# Fitting a minibinder to a bacterial type-4 uracil-DNA glycosylase

A surface that mixes charged and greasy side chains poses a double problem: a binder has to cover the nonpolar parts while leaving each charge with either water or a partner. The site considered here, on the bacterial DNA repair enzyme type-4 uracil-DNA glycosylase, is such a surface. It is mostly helical, with lysines and arginines alongside aliphatic residues and a tryptophan.

Target sequence: MIDLSNKVSTCHKCPLAKMRRHVVFGEGDVNSDILLIGEAPGFHEDQRGKPFVGEAGQLLDKILAAINLNRKNLYITNVLKCRPPKNRDPEPYERAACFPILQKQIEIIKPKYILVLGRIAAHVLLNTSRPLSNLRNRVYRKYGALMVITYHPAALLRNANLKRDTWEDVQVFQKCFSGTYNGDVIDLDNL

Starting minibinder, 64 residues: MTEYERQIIKVEGLIHYIDWRYGDPRDRSGEDEREYRREKREAIRELRRAIREFRRWLRENPNQ

The two are predicted to dock like this:
Amino acid sequence: MIDLSNKVSTCHKCPLAKMRRHVVFGEGDVNSDILLIGEAPGFHEDQRGKPFVGEAGQLLDKILAAINLNRKNLYITNVLKCRPPKNRDPEPYERAACFPILQKQIEIIKPKYILVLGRIAAHVLLNTSRPLSNLRNRVYRKYGALMVITYHPAALLRNANLKRDTWEDVQVFQKCFSGTYNGDVIDLDNL
Amino acid sequence: MTEYERQIIKVEGLIHYIDWRYGDPRDRSGEDEREYRREKREAIRELRRAIREFRRWLRENPNQ
Repeated sequence: MIDLSNKVSTCHKCPLAKMRRHVVFGEGDVNSDILLIGEAPGFHEDQRGKPFVGEAGQLLDKILAAINLNRKNLYITNVLKCRPPKNRDPEPYERAACFPILQKQIEIIKPKYILVLGRIAAHVLLNTSRPLSNLRNRVYRKYGALMVITYHPAALLRNANLKRDTWEDVQVFQKCFSGTYNGDVIDLDNL
Repeated sequence: MTEYERQIIKVEGLIHYIDWRYGDPRDRSGEDEREYRREKREAIRELRRAIREFRRWLRENPNQ
């Protein structure tokens, strides 16, 4: 992990390298069973070189506390490691250029449980263009892990109506990592 | 995980949810005031039910 982080700190594989202040590689426990995957760094993340440290990150910490998780005991990263200008959605070529880094992180961490935060992350990981409303409220198997998809905390700051659905999704995720989930699993590893 | 721990986690989870859903007055944008108050009351009732269930369990399991 340290060697990958060092190589990525000077990455120039897409135009965002010219616009970022810091690479936001990821943070947390490399040996954790739990991996959180967001979309891209925002303003505060870019300034500090750390994922989820702005208002969306503060809300994420409260959401994690509600399911008995602490960010210190899991790993957090994004699909993109560099901030898009003005927090725009990542372009397809930016996603494609940065995705191999995330794949390597998943291979190193070997998580048992993945929580996916937001539409862009879901589209990249599931290779789909379906609306997030069709992708949430389900449990998937991918990369040898149980995967749950929910809204990005930044979306909850804009629309508090999404918080109830997010609460439902993270409770399903809690059942997964607690070993009490007994519903259907959409197996994407064995298609 | 023990049943005692499971009951505590359920109660604490609802306390945290109520805080991050209803703890900031600014989180009312785009919502009907009547629906917001109804949903909040329902969440608080769910917490009260979880507390009562835990108290009852403690009485029935005094060696825990």

All structures and outcomes below were computed, and none was confirmed by experiment.

In the starting model, the binder's first helix lay against the target. Binder I9 met target N68, H16 rested on target A65 and A66, and Y17 on target W167. Binder W20 sat among target L59, K62, I63, K163, T166 and W167, and hydrogen bonded to K163 through the backbone. Binder R21 also touched K163, and E31 touched target N161. Salt bridges joined binder D27 to target K163 and binder E39 to target R164.

Each round mutated the best design so far, called the parent, and was judged against it.

## Round 1: R28P

With R28P, in the binder loop between helices 1 and 2, the modelled interface improved. Neither arginine nor proline held a steady contact with the target, so contacts did not explain the gain. Proline may have stiffened the loop, or shedding a positive charge may have helped near a basic site. The mutation was carried forward.

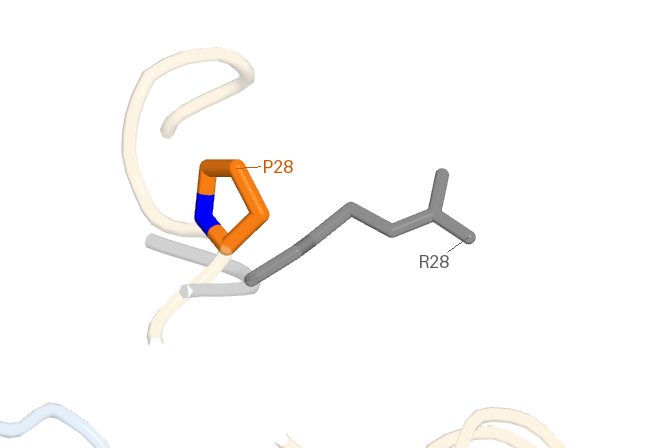
Binder R28P, with the old side chain in gray and the new in orange; target residues, blue in these close-ups, are too distant to appear here. Dashes in these pictures mark polar contacts in a single prediction; the text follows the consensus of the predictions, so the two can differ.

## Round 2: E35R

E35R reversed a charge in the binder's second helix and came out ahead in the prediction. The position had no lasting contact with the target before or after, which left the cause unclear. Since this mutation added positive charge, a simple preference for a more acidic binder could not account for both opening rounds. R35 joined P28 in the parent.

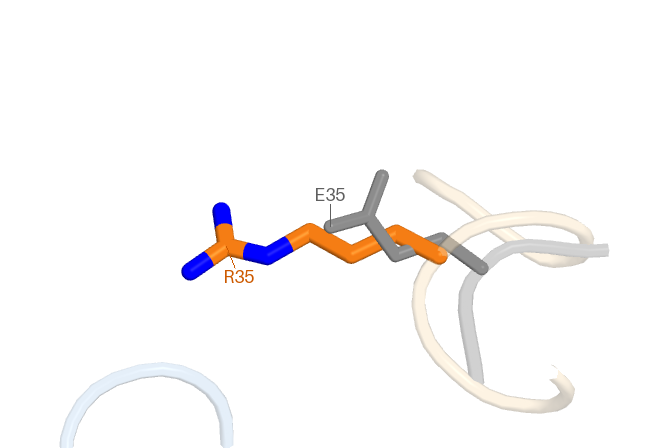
Binder E35R, with no target residue near enough to be drawn.

## Round 3: L14I and Y17W

When L14I and Y17W were made together in helix 1, the modelled interface deteriorated sharply. In the parent, binder L14 only grazed target W167, while Y17 packed against it. The variant could not be placed on the target with confidence, so its contacts were unknown. The larger indole may have fitted poorly, or the β-branched isoleucine may have strained the helix, but the effects could not be separated. Both were discarded.

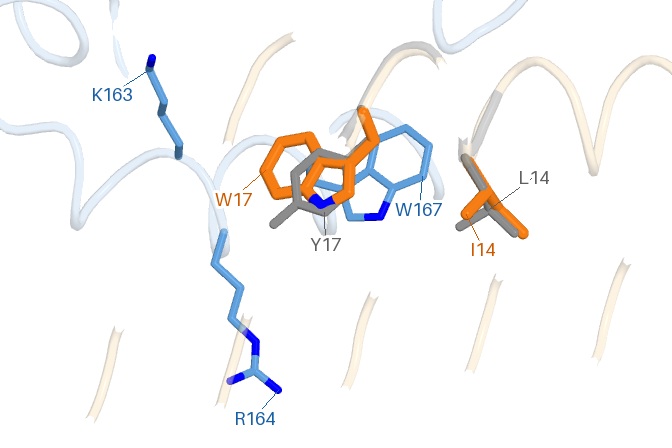
Binder Y17W and L14I laid onto the parent's pose, with target K163, R164 and W167.

## Round 4: I9N

I9N, in helix 1, was expected to reduce affinity. Both isoleucine and asparagine lay against target N68, so the contact survived while its chemistry changed. Asparagine costs more to remove from water and is less comfortable in a helix, and either property could explain the loss. A polar neighbour evidently did not guarantee a benefit from a polar side chain. The parent kept I9.

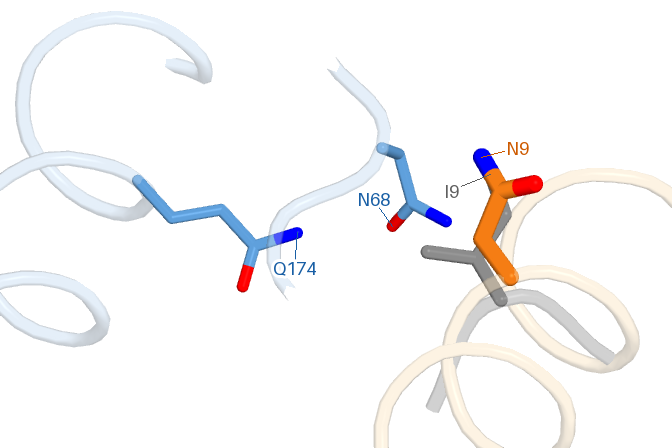
Binder I9N beside target N68 and Q174.

## Round 5: D27S

The loop mutation D27S made the modelled interaction much weaker. Binder D27 had rested on target A160 and formed a salt bridge with target K163, whereas serine kept no steady contact. A hydroxyl can form hydrogen bonds but cannot balance a lysine's charge, so the missing carboxylate was the likely cause. The mutation was dropped.

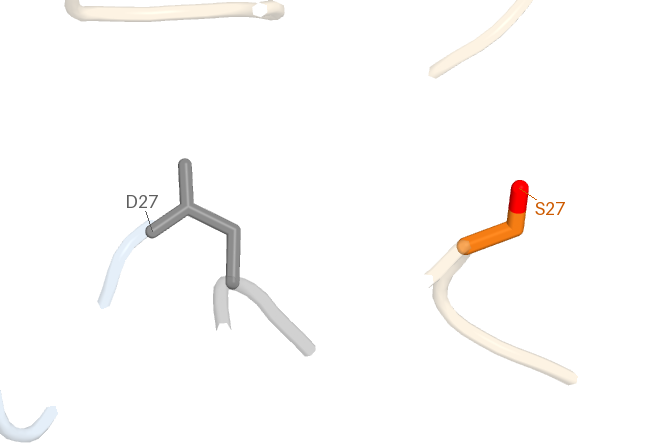
Binder D27S, with the parent laid onto the new pose and no target residue close enough to draw.

## Round 6: L14I and D27W

Pairing L14I in helix 1 with D27W in the loop gave a design that came out behind in the prediction. Binder I14 brushed target W167 just as leucine had, while W27 lost the aspartate's contacts with target A160 and K163. This again suggested a need for the acid, although neither mutation was tested alone. The contacts did not show why the setback was milder than with D27S. The parent stayed unchanged.

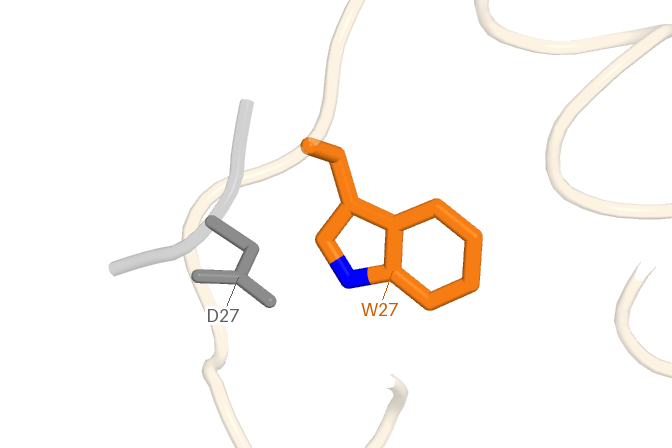
Binder D27W, with the parent superimposed on the new pose and no target residue within drawing range.

## Round 7: E39A

E39A, in helix 2, was expected to reduce affinity greatly. Binder E39 had both lain against target R164 and formed a salt bridge with it; with alanine, the prediction found no reliable placement for the binder. Alanine suits helices well, so the loss of the glutamate's reach and charge was a more plausible cause than a damaged helix. E39 was retained.

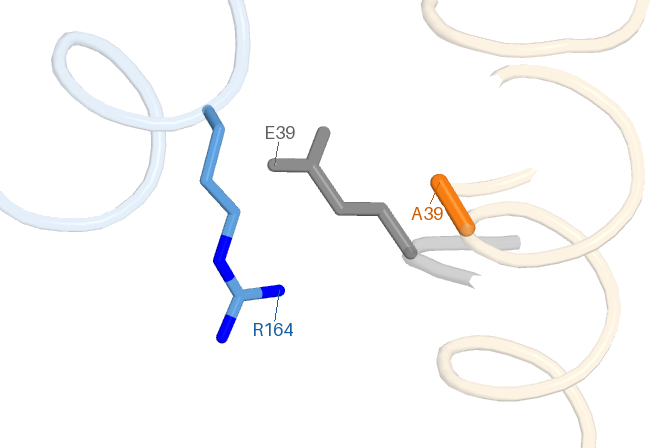
Binder E39A next to target R164.

## Round 8: R21K and E31D

R21K in helix 1 and E31D in the loop each preserved a charge, and together they came out far behind in the prediction. Binder R21 had leaned on target K163, while E31 no longer had a steady contact in this parent. The variant's pose was too uncertain to interpret. Side-chain length or shape apparently mattered at one or both positions, and neither mutation was kept.

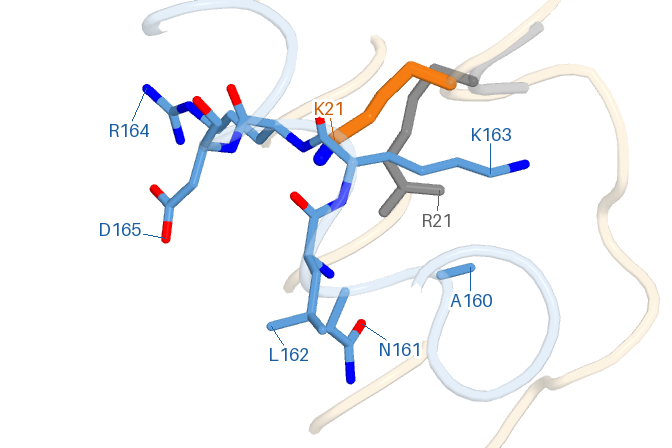
Binder R21K laid onto the parent's pose, with the target stretch from A160 to D165.

## Round 9: Y17R and D24N

With Y17R in helix 1 and D24N in the loop, the modelled interaction became far weaker. The pair removed the aromatic ring that had met target W167 and neutralized an acid that had lightly touched target K163. No trustworthy pose emerged. Lost ring packing, a more positive charge near basic target residues, or both could have been responsible. The pair was rejected.

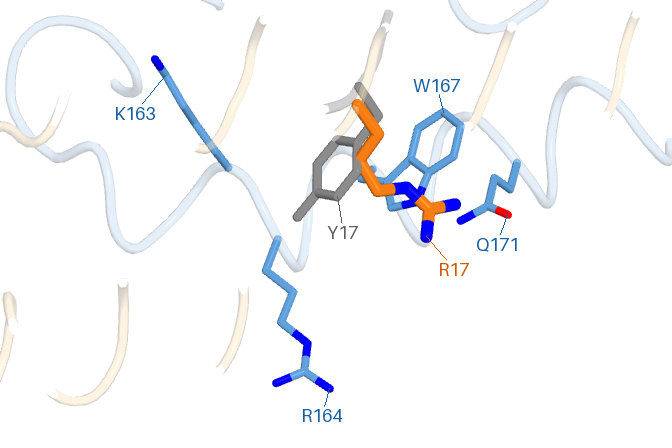
Binder Y17R placed on the parent's pose, with target K163, R164, W167 and Q171.

## Round 10: R21Q and E31T

R21Q and E31T put neutral polar residues into helix 1 and the loop, and the modelled interface deteriorated severely. Once more the binder could not be positioned reliably. Of the original residues, only R21 had a steady contact, with target K163. That made its replacement the likelier culprit, though a paired change could not establish this. The parent was retained.

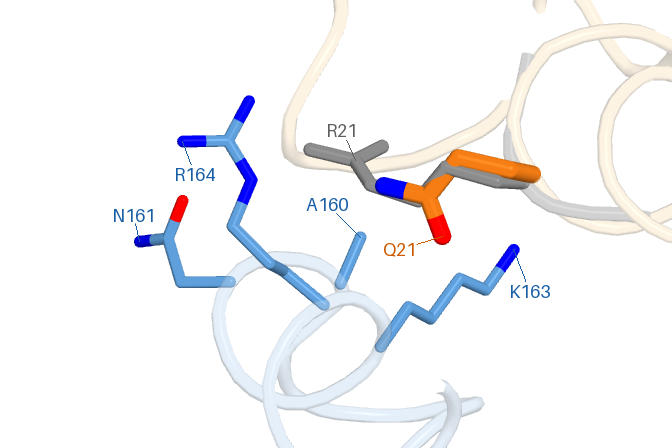
Binder R21Q with target A160, N161, K163 and R164.

## Round 11: Q7Y and G13M

The helix 1 mutations Q7Y and G13M together came out far behind in the prediction. Binder position 7 had no steady target contact in either form. G13 had only skimmed target A66 and W167, whereas M13 pressed against A66 and N68. The binder shifted, losing the salt bridge from its R26 to target E55 and the packing of its E39 on target R164. Methionine may have wedged the helix out of place, although a role for Y7 was not excluded. Neither was adopted.

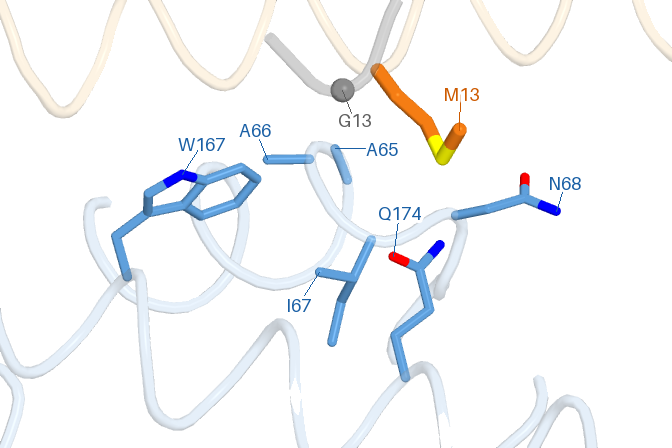
Binder G13M among target A65, A66, I67, N68, W167 and Q174.

## Round 12: R26A

Shortening a loop side chain with R26A made the modelled interaction much weaker. Binder R26 had formed a salt bridge with target E55, and alanine made no lasting contact. The long, positive arginine probably tethered the loop to this acidic spot on an otherwise largely basic site. R26 stayed in the parent.

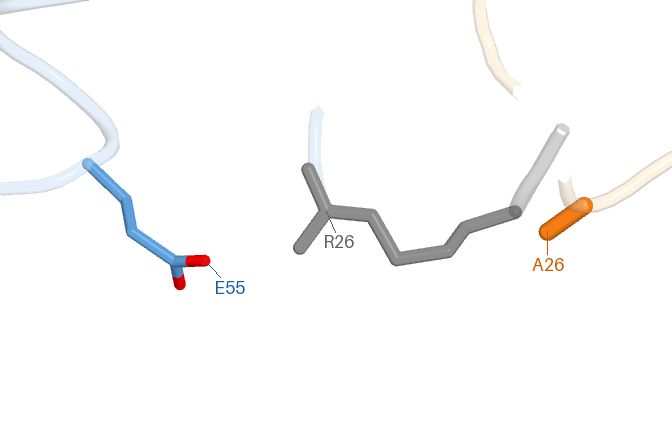
Binder R26A with target E55.

## Round 13: I8L and S29E

I8L in helix 1 and S29E in the loop were together expected to enhance affinity. Neither position held a steady target contact before or after, so any explanation was indirect. Leucine favors helices more than isoleucine does, and glutamate might have offered long-range attraction to the basic site, but neither could be credited individually. Both entered the parent, alongside P28 and R35.

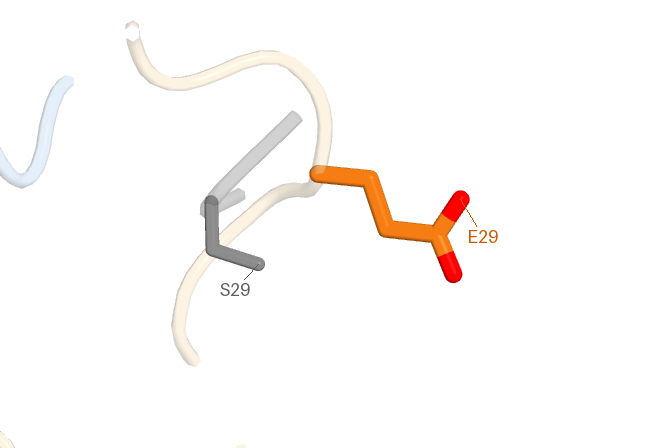
Binder S29E, with the earlier parent laid onto the new pose and no target residue near enough to show.

## Round 14: R21S

With R21S alone, in helix 1, the modelled interface deteriorated greatly. In this parent, binder R21 lay across target A160 and K163; serine reached only K163. Binder W20 also lost its backbone hydrogen bond with K163, and binder D27 lost both its A160 contact and its K163 salt bridge. This single mutation isolated position 21 and suggested that arginine helped to hold neighbouring interactions in place.

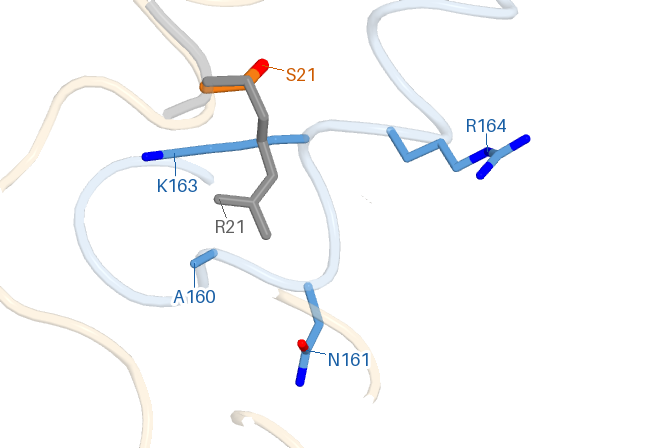
Binder R21S beside target A160, N161, K163 and R164.

## Round 15: R21M

R21M, a long nonpolar substitution at the same position, was expected to reduce affinity sharply. Methionine kept the contact with target K163 but not A160. Binder D19 gained a contact with target K62, but around target R164, binder E39 lost its packing, E42 lost a salt bridge, and R35 brought a like charge close. Length alone therefore seemed insufficient. All the replacements tried, including lysine, were consistent with a need for arginine's broad guanidinium group.

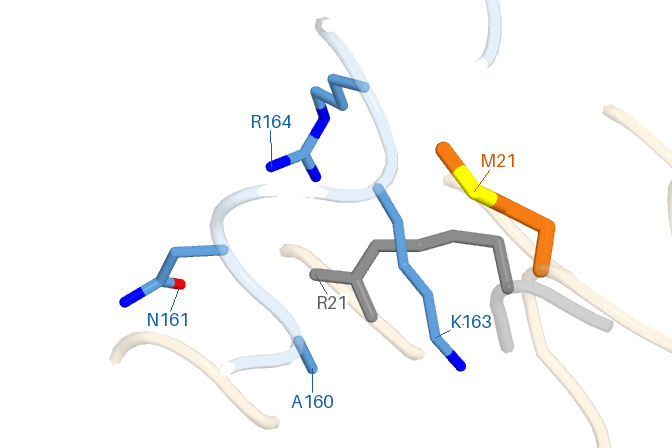
Binder R21M with target A160, N161, K163 and R164.

## Round 16: G13R

G13R, in helix 1, came out far behind in the prediction. Arginine settled against target A66, which glycine had scarcely touched. Meanwhile, target R164 lost its packing with binder E39 and its salt bridge with E42, and ended up near the positive R35. As with methionine, a long side chain here came with a local contact gained and others lost elsewhere, suggesting that the helix had little room at this spot. The mutation was discarded.

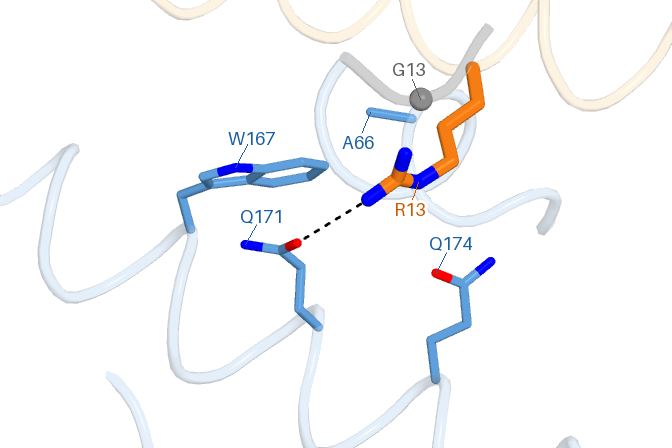
Binder G13R with target A66, W167, Q171 and Q174.

## The resulting design

The best design was the one made in round 13, carrying I8L, R28P, S29E and E35R. It came out far ahead of the start in the prediction, with a confidently modelled interface.

Final sequence: MTEYERQLIKVEGLIHYIDWRYGDPRDPEGEDERRYRREKREAIRELRRAIREFRRWLRENPNQ

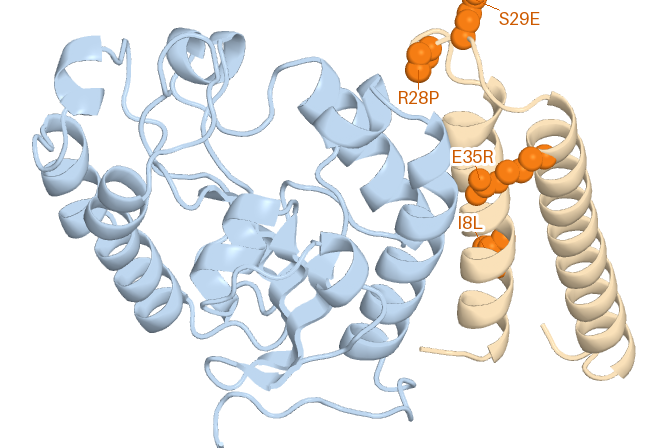
The whole final complex, with the target in pale blue, the binder in pale orange and the side chains that differ from the start as orange spheres.

## What this target wants from a binder

The predictions favored a closely fitted first helix, with nonpolar I9 against target N68 and aromatic Y17 against target W167, although Y17 was only ever changed alongside another residue. Binder H16 covered target A65 and A66, and W20 nestled among target L59, K62, I63, K163 and W167. Neither was mutated, so their importance rested on contacts alone. Binder position 21 favored arginine, lying over target A160 and K163.

Around that helix, the predictions favored locally matched charges: binder acids D24 and D27 for target K163, and E39 and E42 for target R164. Arginine was also preferred to alanine at binder position 26. In the final model it hydrogen bonded to the backbone of target E55 and lay against L157, despite the nearby positive charge of target K62.

The changes to avoid, by these predictions, were long side chains in place of binder G13, removal of the acids at 27 or 39, and replacement of R21 or R26. Every predicted gain came from positions without steady target contact, which favored preserving the contact residues and refining the helices and loop that present them.